Substitutions in a nanobody against a Pantoea PIN domain nuclease

The target is a PIN domain nuclease from Pantoea: MTSPVRTRNIFNRYLLDTHYLIWACADSKRLPQACFDLIVDPLNELYFSAASIHEIAIKFALGKPHFTVDPEEILRGLLANGYNELPISSHHTVSLKRLPRDMHGDPFDRLIVAQANMEALTLITDDEKIIRYCSDYIPIKTF

The starting nanobody, numbered sequentially rather than by an antibody scheme, is: EVQLVESGGGLVQAGGSLRLSCVASGINISGRGMAWYRQPPGNERDWVATIPFKSTHYADSVKGRFTVSRDNAKNTLYLQMNSLEPEDTATYYCWDRAARIWGQGTLVTVSS

Computed backbone of the complex, before any changes:
Amino acid sequence: MTSPVRTRNIFNRYLLDTHYLIWACADSKRLPQACFDLIVDPLNELYFSAASIHEIAIKFALGKPHFTVDPEEILRGLLANGYNELPISSHHTVSLKRLPRDMHGDPFDRLIVAQANMEALTLITDDEKIIRYCSDYIPIKTF
Amino acid sequence: EVQLVESGGGLVQAGGSLRLSCVASGINISGRGMAWYRQPPGNERDWVATIPFKSTHYADSVKGRFTVSRDNAKNTLYLQMNSLEPEDTATYYCWDRAARIWGQGTLVTVSS
Repeated sequence: MTSPVRTRNIFNRYLLDTHYLIWACADSKRLPQACFDLIVDPLNELYFSAASIHEIAIKFALGKPHFTVDPEEILRGLLANGYNELPISSHHTVSLKRLPRDMHGDPFDRLIVAQANMEALTLITDDEKIIRYCSDYIPIKTF
Repeated sequence: EVQLVESGGGLVQAGGSLRLSCVASGINISGRGMAWYRQPPGNERDWVATIPFKSTHYADSVKGRFTVSRDNAKNTLYLQMNSLEPEDTATYYCWDRAARIWGQGTLVTVSS
């Protein structure tokens, strides 16, 4: 029995959750090394959701202590660094009804999971609820 | 059309220094995620340094010896290489992630 042949140039398409996007843009020292290695690999395609920008904008507008992340600066940086934007469609929204039964709560996380499923993306997240309830629903990469 | 052109490579003695340049055309490099990679003879292309949003990052093998920077007025990315070692011998490539464009490369040879 022979081992399968591996190719060096396998592409992966990753959607970063809001937490990882903020780290990548504003506090890259907090990125796990393995995540950073994934981000710098020129063959990987990186995505962010408009839902994450929406979440950042809400938190910024509320003026919460310790949240100084500017949504316009984040968006500009993501685009300048080659991240692909996922706009939110009505089909993404409708697909929320198909999420795993126990995946409820944070509306931004739910939409991001739905988008990862519909767009065939691997979600980068360390959220325990997403990992626990969505690992059979979408590919998840955690660090 | 986006182009990246590297220069500044050459032959240098171990312990020496070189500065590589990557001149960009067709894009404004200000604020863009750009990087240096290197390909040693007979080996795969390895990451060296990245200058993304606001901070710079370096591969462990070059930390403290190499510095990436940019001059927006000249639309040029630099790699300052100090304390060069024979293991640094490689073709060095400039990369712009948003355009997904490589330069042609510049050869650095470090002799012992």

All structures and outcomes come from comparing computer predictions of the interface, and none is measured.

What does G33E do to the starting design, our first template? Gly33, in the binder's CDR1 loop, uses its backbone to hydrogen bond with target Asn81 and the backbone of target Ala80.

Prediction: G33E is computed to be strongly unfavorable, and the template stays. The mutant cannot be placed reliably on the target. A charged side chain probably fits poorly where the two backbones approach so closely.

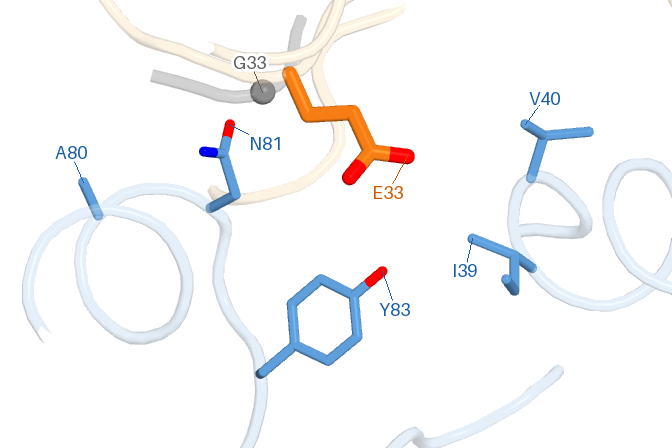
G33E is shown with the old residue in gray, the new side chain in orange, and target residues including Ala80 and Asn81 in blue. Only one of the repeated predictions is pictured each time, with dashes for its possible hydrogen bonds; the text goes by what most predictions agree on, which may be fewer bonds.

How does T50F+R97I fare? Thr50 in CDR2 only grazes target Val40. Arg97 in CDR3 hydrogen bonds to the target backbone at Ile39, Asp41 and Asn44, and rests against target Leu46 and Asn81.

Prediction: Predicted binding is much weaker, so neither substitution is kept. No dependable complex emerges. Isoleucine cannot replace arginine's side-chain hydrogen bonds, a plausible cause, although the bulky Phe50 may also contribute.

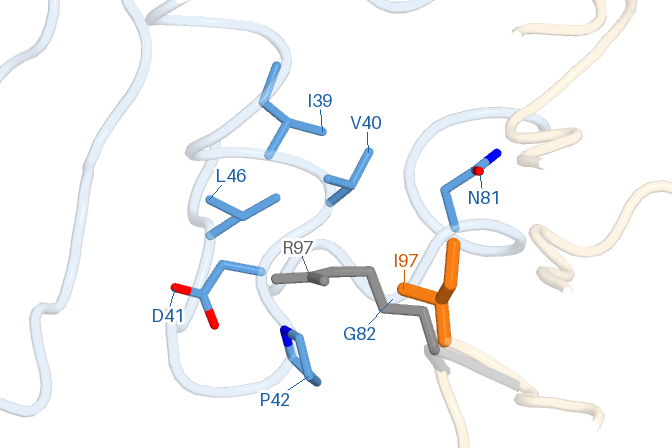
R97I is shown with target Ile39, Asp41, Leu46 and Asn81.

What follows from G31L+K54R+S55L? Gly31 in CDR1 brushes target Ala80 and Asn81. In CDR2, Lys54 forms a salt bridge with target Glu73, and Ser55 hydrogen bonds to target Ser28.

Prediction: Predicted affinity falls, and the template is unchanged. Arg54 preserves the salt bridge and Leu31 still brushes Ala80, but Leu55 loses the bond to Ser28. Binder Gly33 also loses its bond to target Asn81, and binder Phe53 leaves target Ala24. The missing polar contacts may explain the decline, though no substitution is isolated.

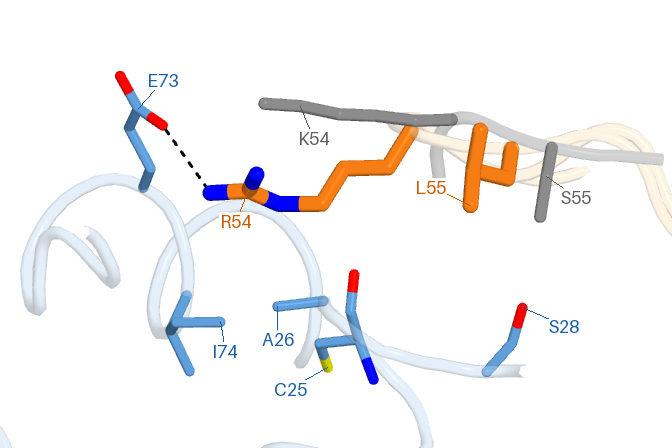
K54R+S55L is shown with target Ser28 and Glu73.

What is the effect of F53L? Phe53 in CDR2 lies against target Ala24, Cys25, Gly77, Leu78 and Asn81.

Prediction: Predicted affinity is far lower, and Phe53 is retained. The mutant has no trustworthy binding position. Leucine is also hydrophobic, so the loss suggests that this patch suits the reach and flat shape of the ring.

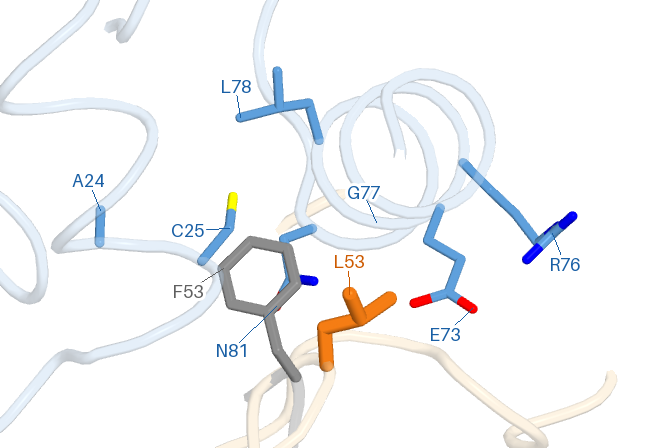
F53L is shown with target Ala24, Cys25, Gly77, Leu78 and Asn81.

How does A98L compare with the template? Ala98 in CDR3 lightly touches the target stretch from Leu79 to Gly82.

Prediction: The substitution is computed to be highly unfavorable and is dropped. The binder's placement becomes uncertain. Leucine's branched, nonpolar side chain may be a poor match for the target backbone here.

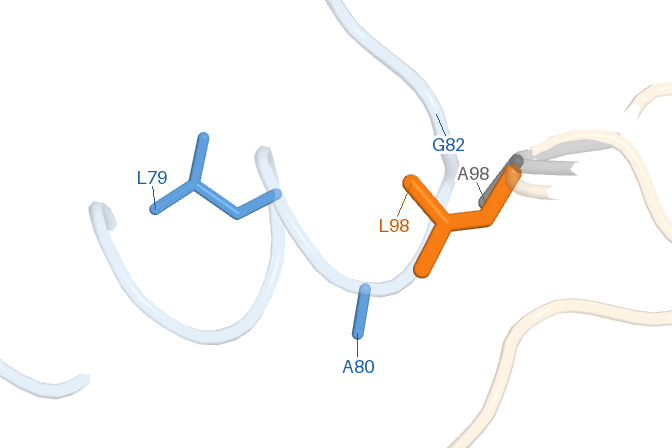
A98L is shown with target Leu79, Ala80 and Gly82.

What happens with G33L+F53N+R100M? Binder Gly33 bonds to target Ala80 and Asn81, binder Phe53 covers the patch around target Cys25 and Gly77, and Arg100 in CDR3 hydrogen bonds to the backbone of target Pro42.

Prediction: Predicted binding is far weaker, leaving the template in place. There is no reliable pose to inspect. Positions 33 and 53 have each proved sensitive alone, so either could be responsible, and the effect of Met100 cannot be separated.

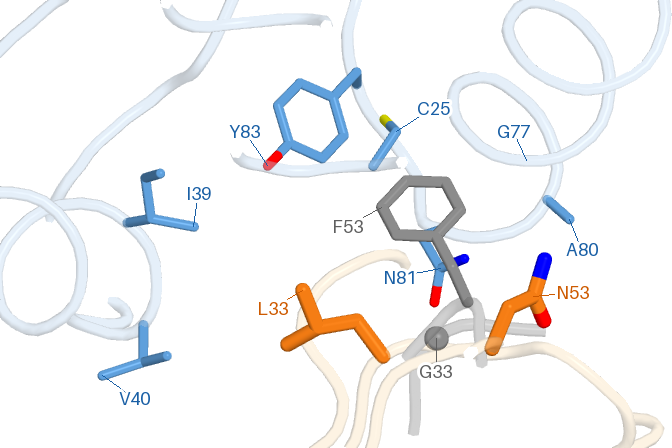
G33L+F53N is shown with target Cys25, Gly77, Ala80 and Asn81.

What does N28T+R32H+H57R do? In CDR1, Asn28 has no lasting target contact, and Arg32 skims target Ala80 and Asn81. His57 in CDR2 hydrogen bonds to target Ser28 and leans on it and on target Phe36.

Prediction: Predicted affinity rises, and this mutant becomes the template. The binder shifts, with Arg57 still against Phe36 and now forming a salt bridge with target Asp27. Binder Ser55 trades its bond with Ser28 for one with Asp27, binder Arg97 bonds to Asn81, and binder Ala98 gains a backbone bond with Ala80. Binder Gly33 loses its bond to Asn81, and binder Phe53 its contact with target Ala24. Since Thr28 and His32 make little or no contact, the new charge pair is the likeliest explanation, though it is not tested alone.

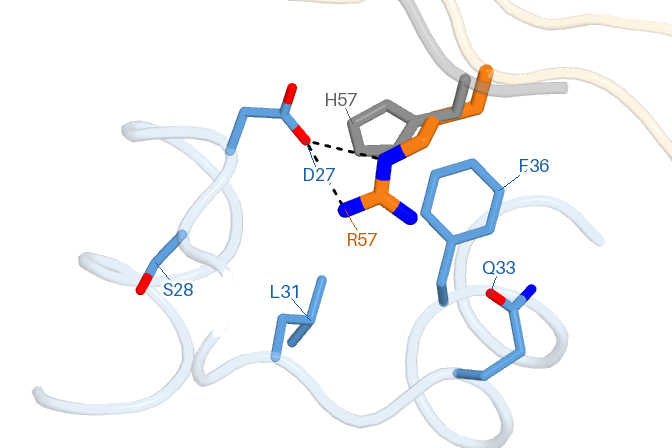
H57R is shown with target Asp27, Ser28 and Phe36.

How does R57W+R100S fare? In this template, binder Arg57 pairs with target Asp27 and touches target Phe36, while binder Arg100 hydrogen bonds to the backbone of target Gly82.

Prediction: Predicted affinity falls sharply, and both arginines stay. The complex is too uncertain to interpret. Tryptophan cannot form a salt bridge and serine has little reach, so either substitution could remove a useful polar contact.

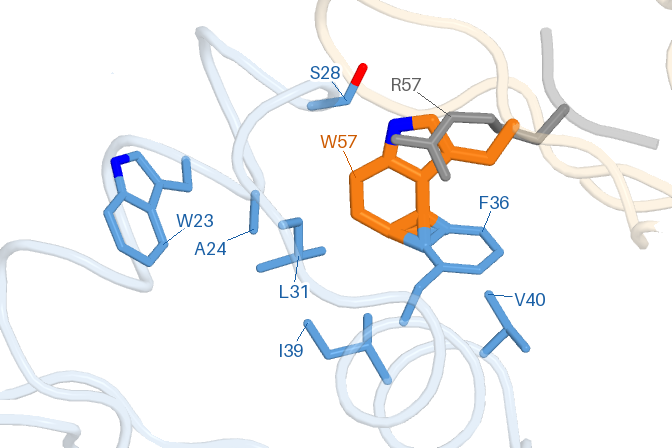
R57W is shown with target Ser28, Leu31 and Phe36.

What comes of G33N+W95F? Binder Gly33 shares a backbone hydrogen bond with target Ala80, and Trp95 in CDR3 sits against target Pro42.

Prediction: The pair is computed to be very unfavorable and is discarded. Asn33 keeps the backbone bond, presses against Ala80 and bonds to target Asn81. However, Phe95 has no steady contact, and binder Phe53 leaves target Gly77. Losing the broad tryptophan ring against proline may outweigh the added contacts, or Asn33 may itself strain the fit.

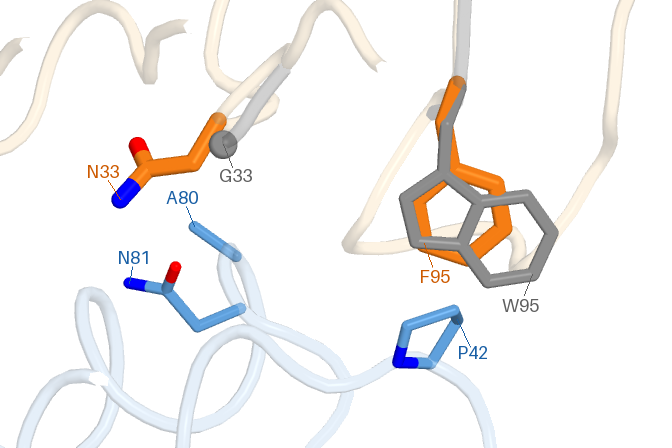
G33N+W95F is shown with target Pro42, Ala80 and Asn81.

What is the effect of S55N+A98R? Binder Ser55 hydrogen bonds to target Asp27. Binder Ala98 rests on target Ala80, and their backbones are hydrogen bonded.

Prediction: Predicted binding is stronger, and both substitutions join the template. Asn55 bonds to Asp27 through both backbone and side chain. Arg98 still rests on Ala80 without the backbone bond, and the backbone of binder Pro52 gains a bond to target Asn81. The added CDR2 bonds may account for the gain, but neither substitution is isolated. That arginine fits at 98 suggests leucine's difficulty was not size alone, although the template has since changed.

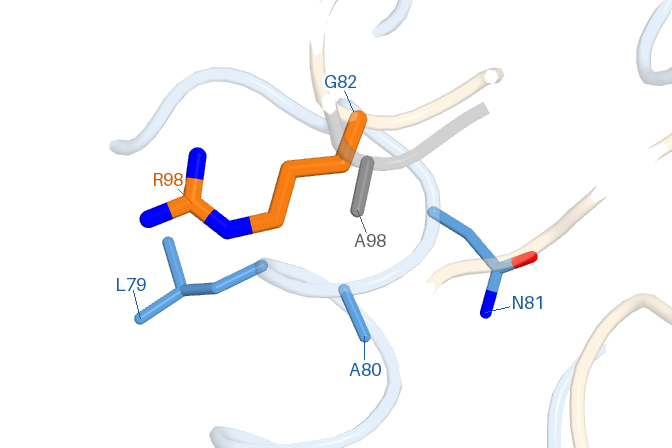
A98R is shown with target Leu79, Ala80, Asn81 and Gly82.

How does T50D compare with the template? Thr50 in CDR2 makes only glancing contact with target Val40.

Prediction: Predicted affinity is higher, so Asp50 is carried forward. It too only grazes Val40, but the binder repositions. Binder Phe53 moves from target Cys25 to Arg76, binder Arg57 gains a bond to target Ser28, and binder Arg100 bonds to the target backbone at Gly82 in place of Pro42. Binder Arg97 loses its bond to target Asn81. The contacts of Asp50 do not explain the gain, which may be indirect.

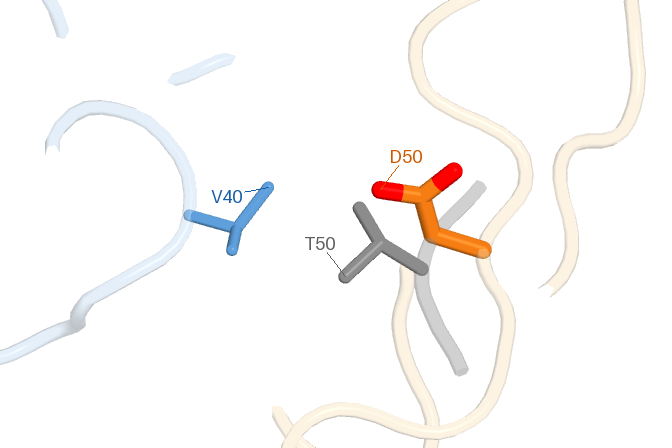
T50D is shown with target Val40.

What happens with P52S+R57E? In CDR2, the Pro52 backbone bonds to target Asn81, while Arg57 bonds to target Ser28 and lies against target Phe36.

Prediction: This mutant's predicted binding is much weaker, and it is set aside. No convincing arrangement is found. Glu57 may be repelled by target Asp27, and replacing the rigid proline may loosen the loop.

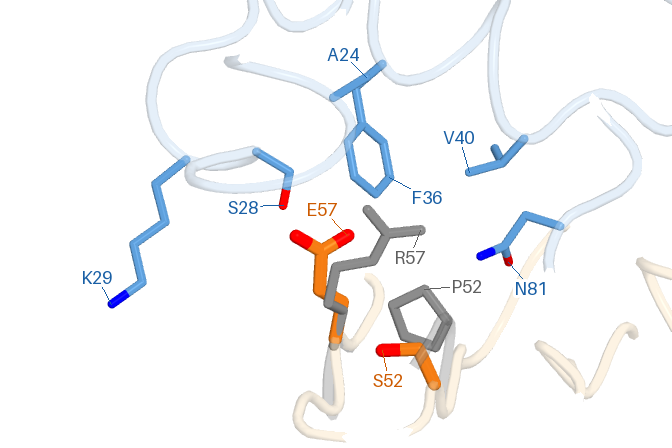
P52S+R57E is laid onto the template's pose, with target Ser28, Phe36 and Asn81.

What does G33L do alone? Binder Gly33 still has its backbone hydrogen bond with target Ala80.

Prediction: Predicted affinity falls steeply, and glycine stays. The mutant lacks a credible bound position. Charged, polar and nonpolar replacements have all accompanied large losses, suggesting that this site needs glycine's small size or backbone freedom.

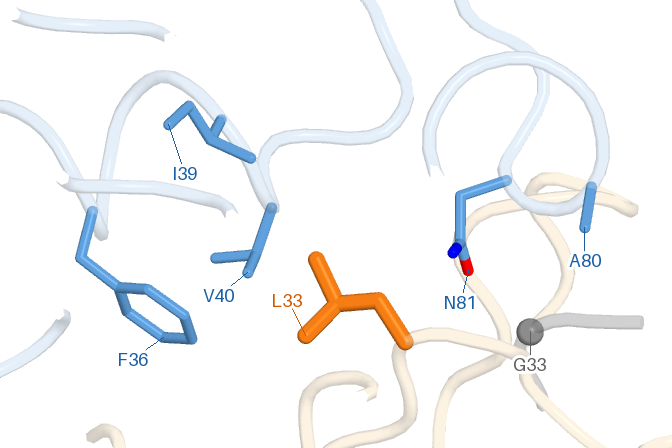
G33L is shown with target Val40, Ala80 and Asn81.

How does G31S+F53Y+R98E fare? Binder Gly31 brushes target Ala80, and binder Phe53 lies on target Arg76. Binder Arg98 touches Ala80 and now hydrogen bonds to the backbone of target Leu79.

Prediction: The combination is computed to be strongly unfavorable, so the template holds. Ser31 remains peripheral, and Tyr53 adds a hydrogen bond to Arg76 and contact with target Gly77. Glu98 still touches Ala80 but loses the Leu79 bond. Glutamate cannot donate a hydrogen bond to a backbone carbonyl, which may explain the loss, though the other substitutions could share the blame.

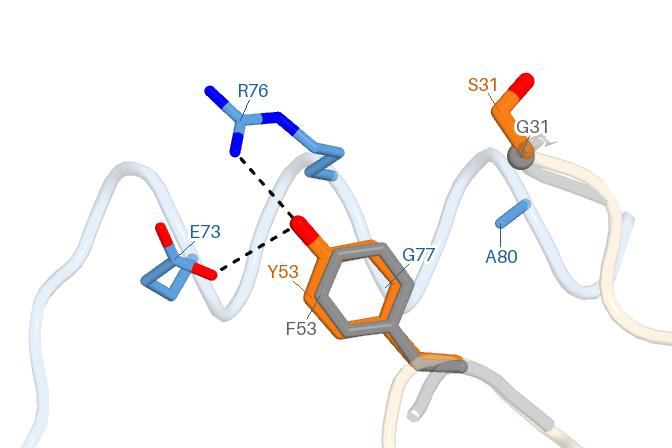
G31S+F53Y is shown with target Glu73, Arg76, Gly77 and Ala80.

What follows from G31L+P52G+F53L? Binder Gly31 skims target Ala80, the backbone of binder Pro52 bonds to target Asn81, and binder Phe53 contacts target Arg76.

Prediction: Predicted affinity is much lower, and nothing is carried forward. The binder shifts, with Leu31 still skimming Ala80, Leu53 against Arg76 and Ala80, and Gly52 out of steady contact. Binder Arg57 loses its bond to target Ser28, and binder Arg100 switches from target Gly82 to Pro42. A more flexible CDR2 without its aromatic ring plausibly seats less well, though Leu31 may contribute.

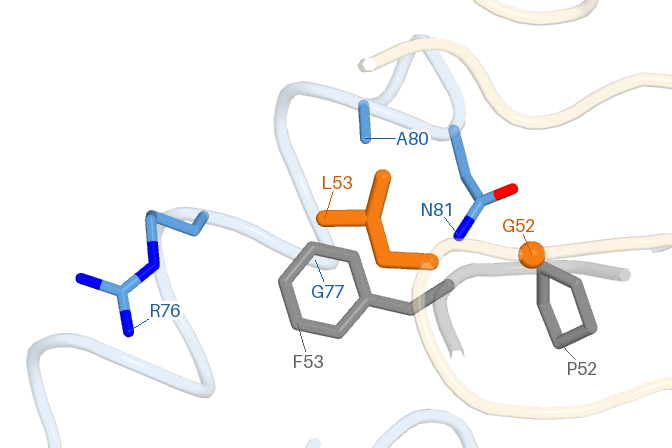
P52G+F53L is shown with target Arg76, Gly77, Ala80 and Asn81.

The best design overall, with far stronger predicted binding than the start, carries N28T+R32H+T50D+S55N+H57R+A98R: EVQLVESGGGLVQAGGSLRLSCVASGITISGHGMAWYRQPPGNERDWVADIPFKNTRYADSVKGRFTVSRDNAKNTLYLQMNSLEPEDTATYYCWDRRARIWGQGTLVTVSS

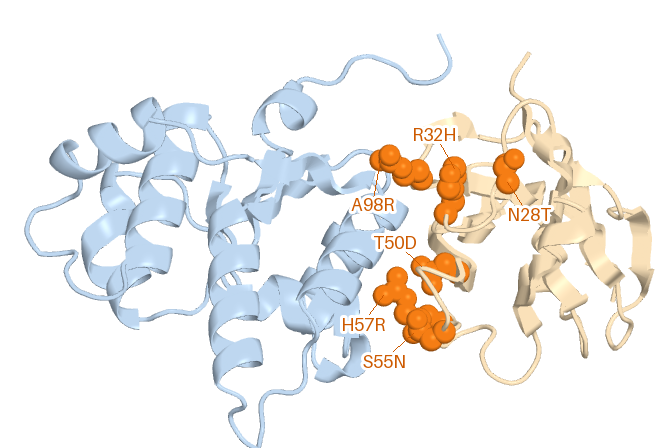
The final complex has the target in pale blue, the binder in pale orange, and the side chains that differ from the start as orange spheres.

Against this target, the predictions favor a binder that combines aromatic contact with hydrogen bonds to the target backbone. Binder Tyr37, Trp95 and Trp102 surround target Pro42, and binder Trp47 covers target Phe36 and Val40, although only Trp95 is varied here. Along target Leu79 to Gly82, the favored binder residues are a small Gly33, a rigid Pro52 and long arginines at 97, 98 and 100. In CDR2, the predictions also favor phenylalanine at 53, arginine at 57 beside target Ser28 and Phe36, a polar residue at 55, and aspartate at 50.

Single substitutions argue most clearly against a side chain at 33 and against leucine at 53 or 98. Combined substitutions suggest, less firmly, avoiding glutamate at 57 or 98, a smaller ring at 95, and the loss of binder Pro52, Arg97 or Arg100.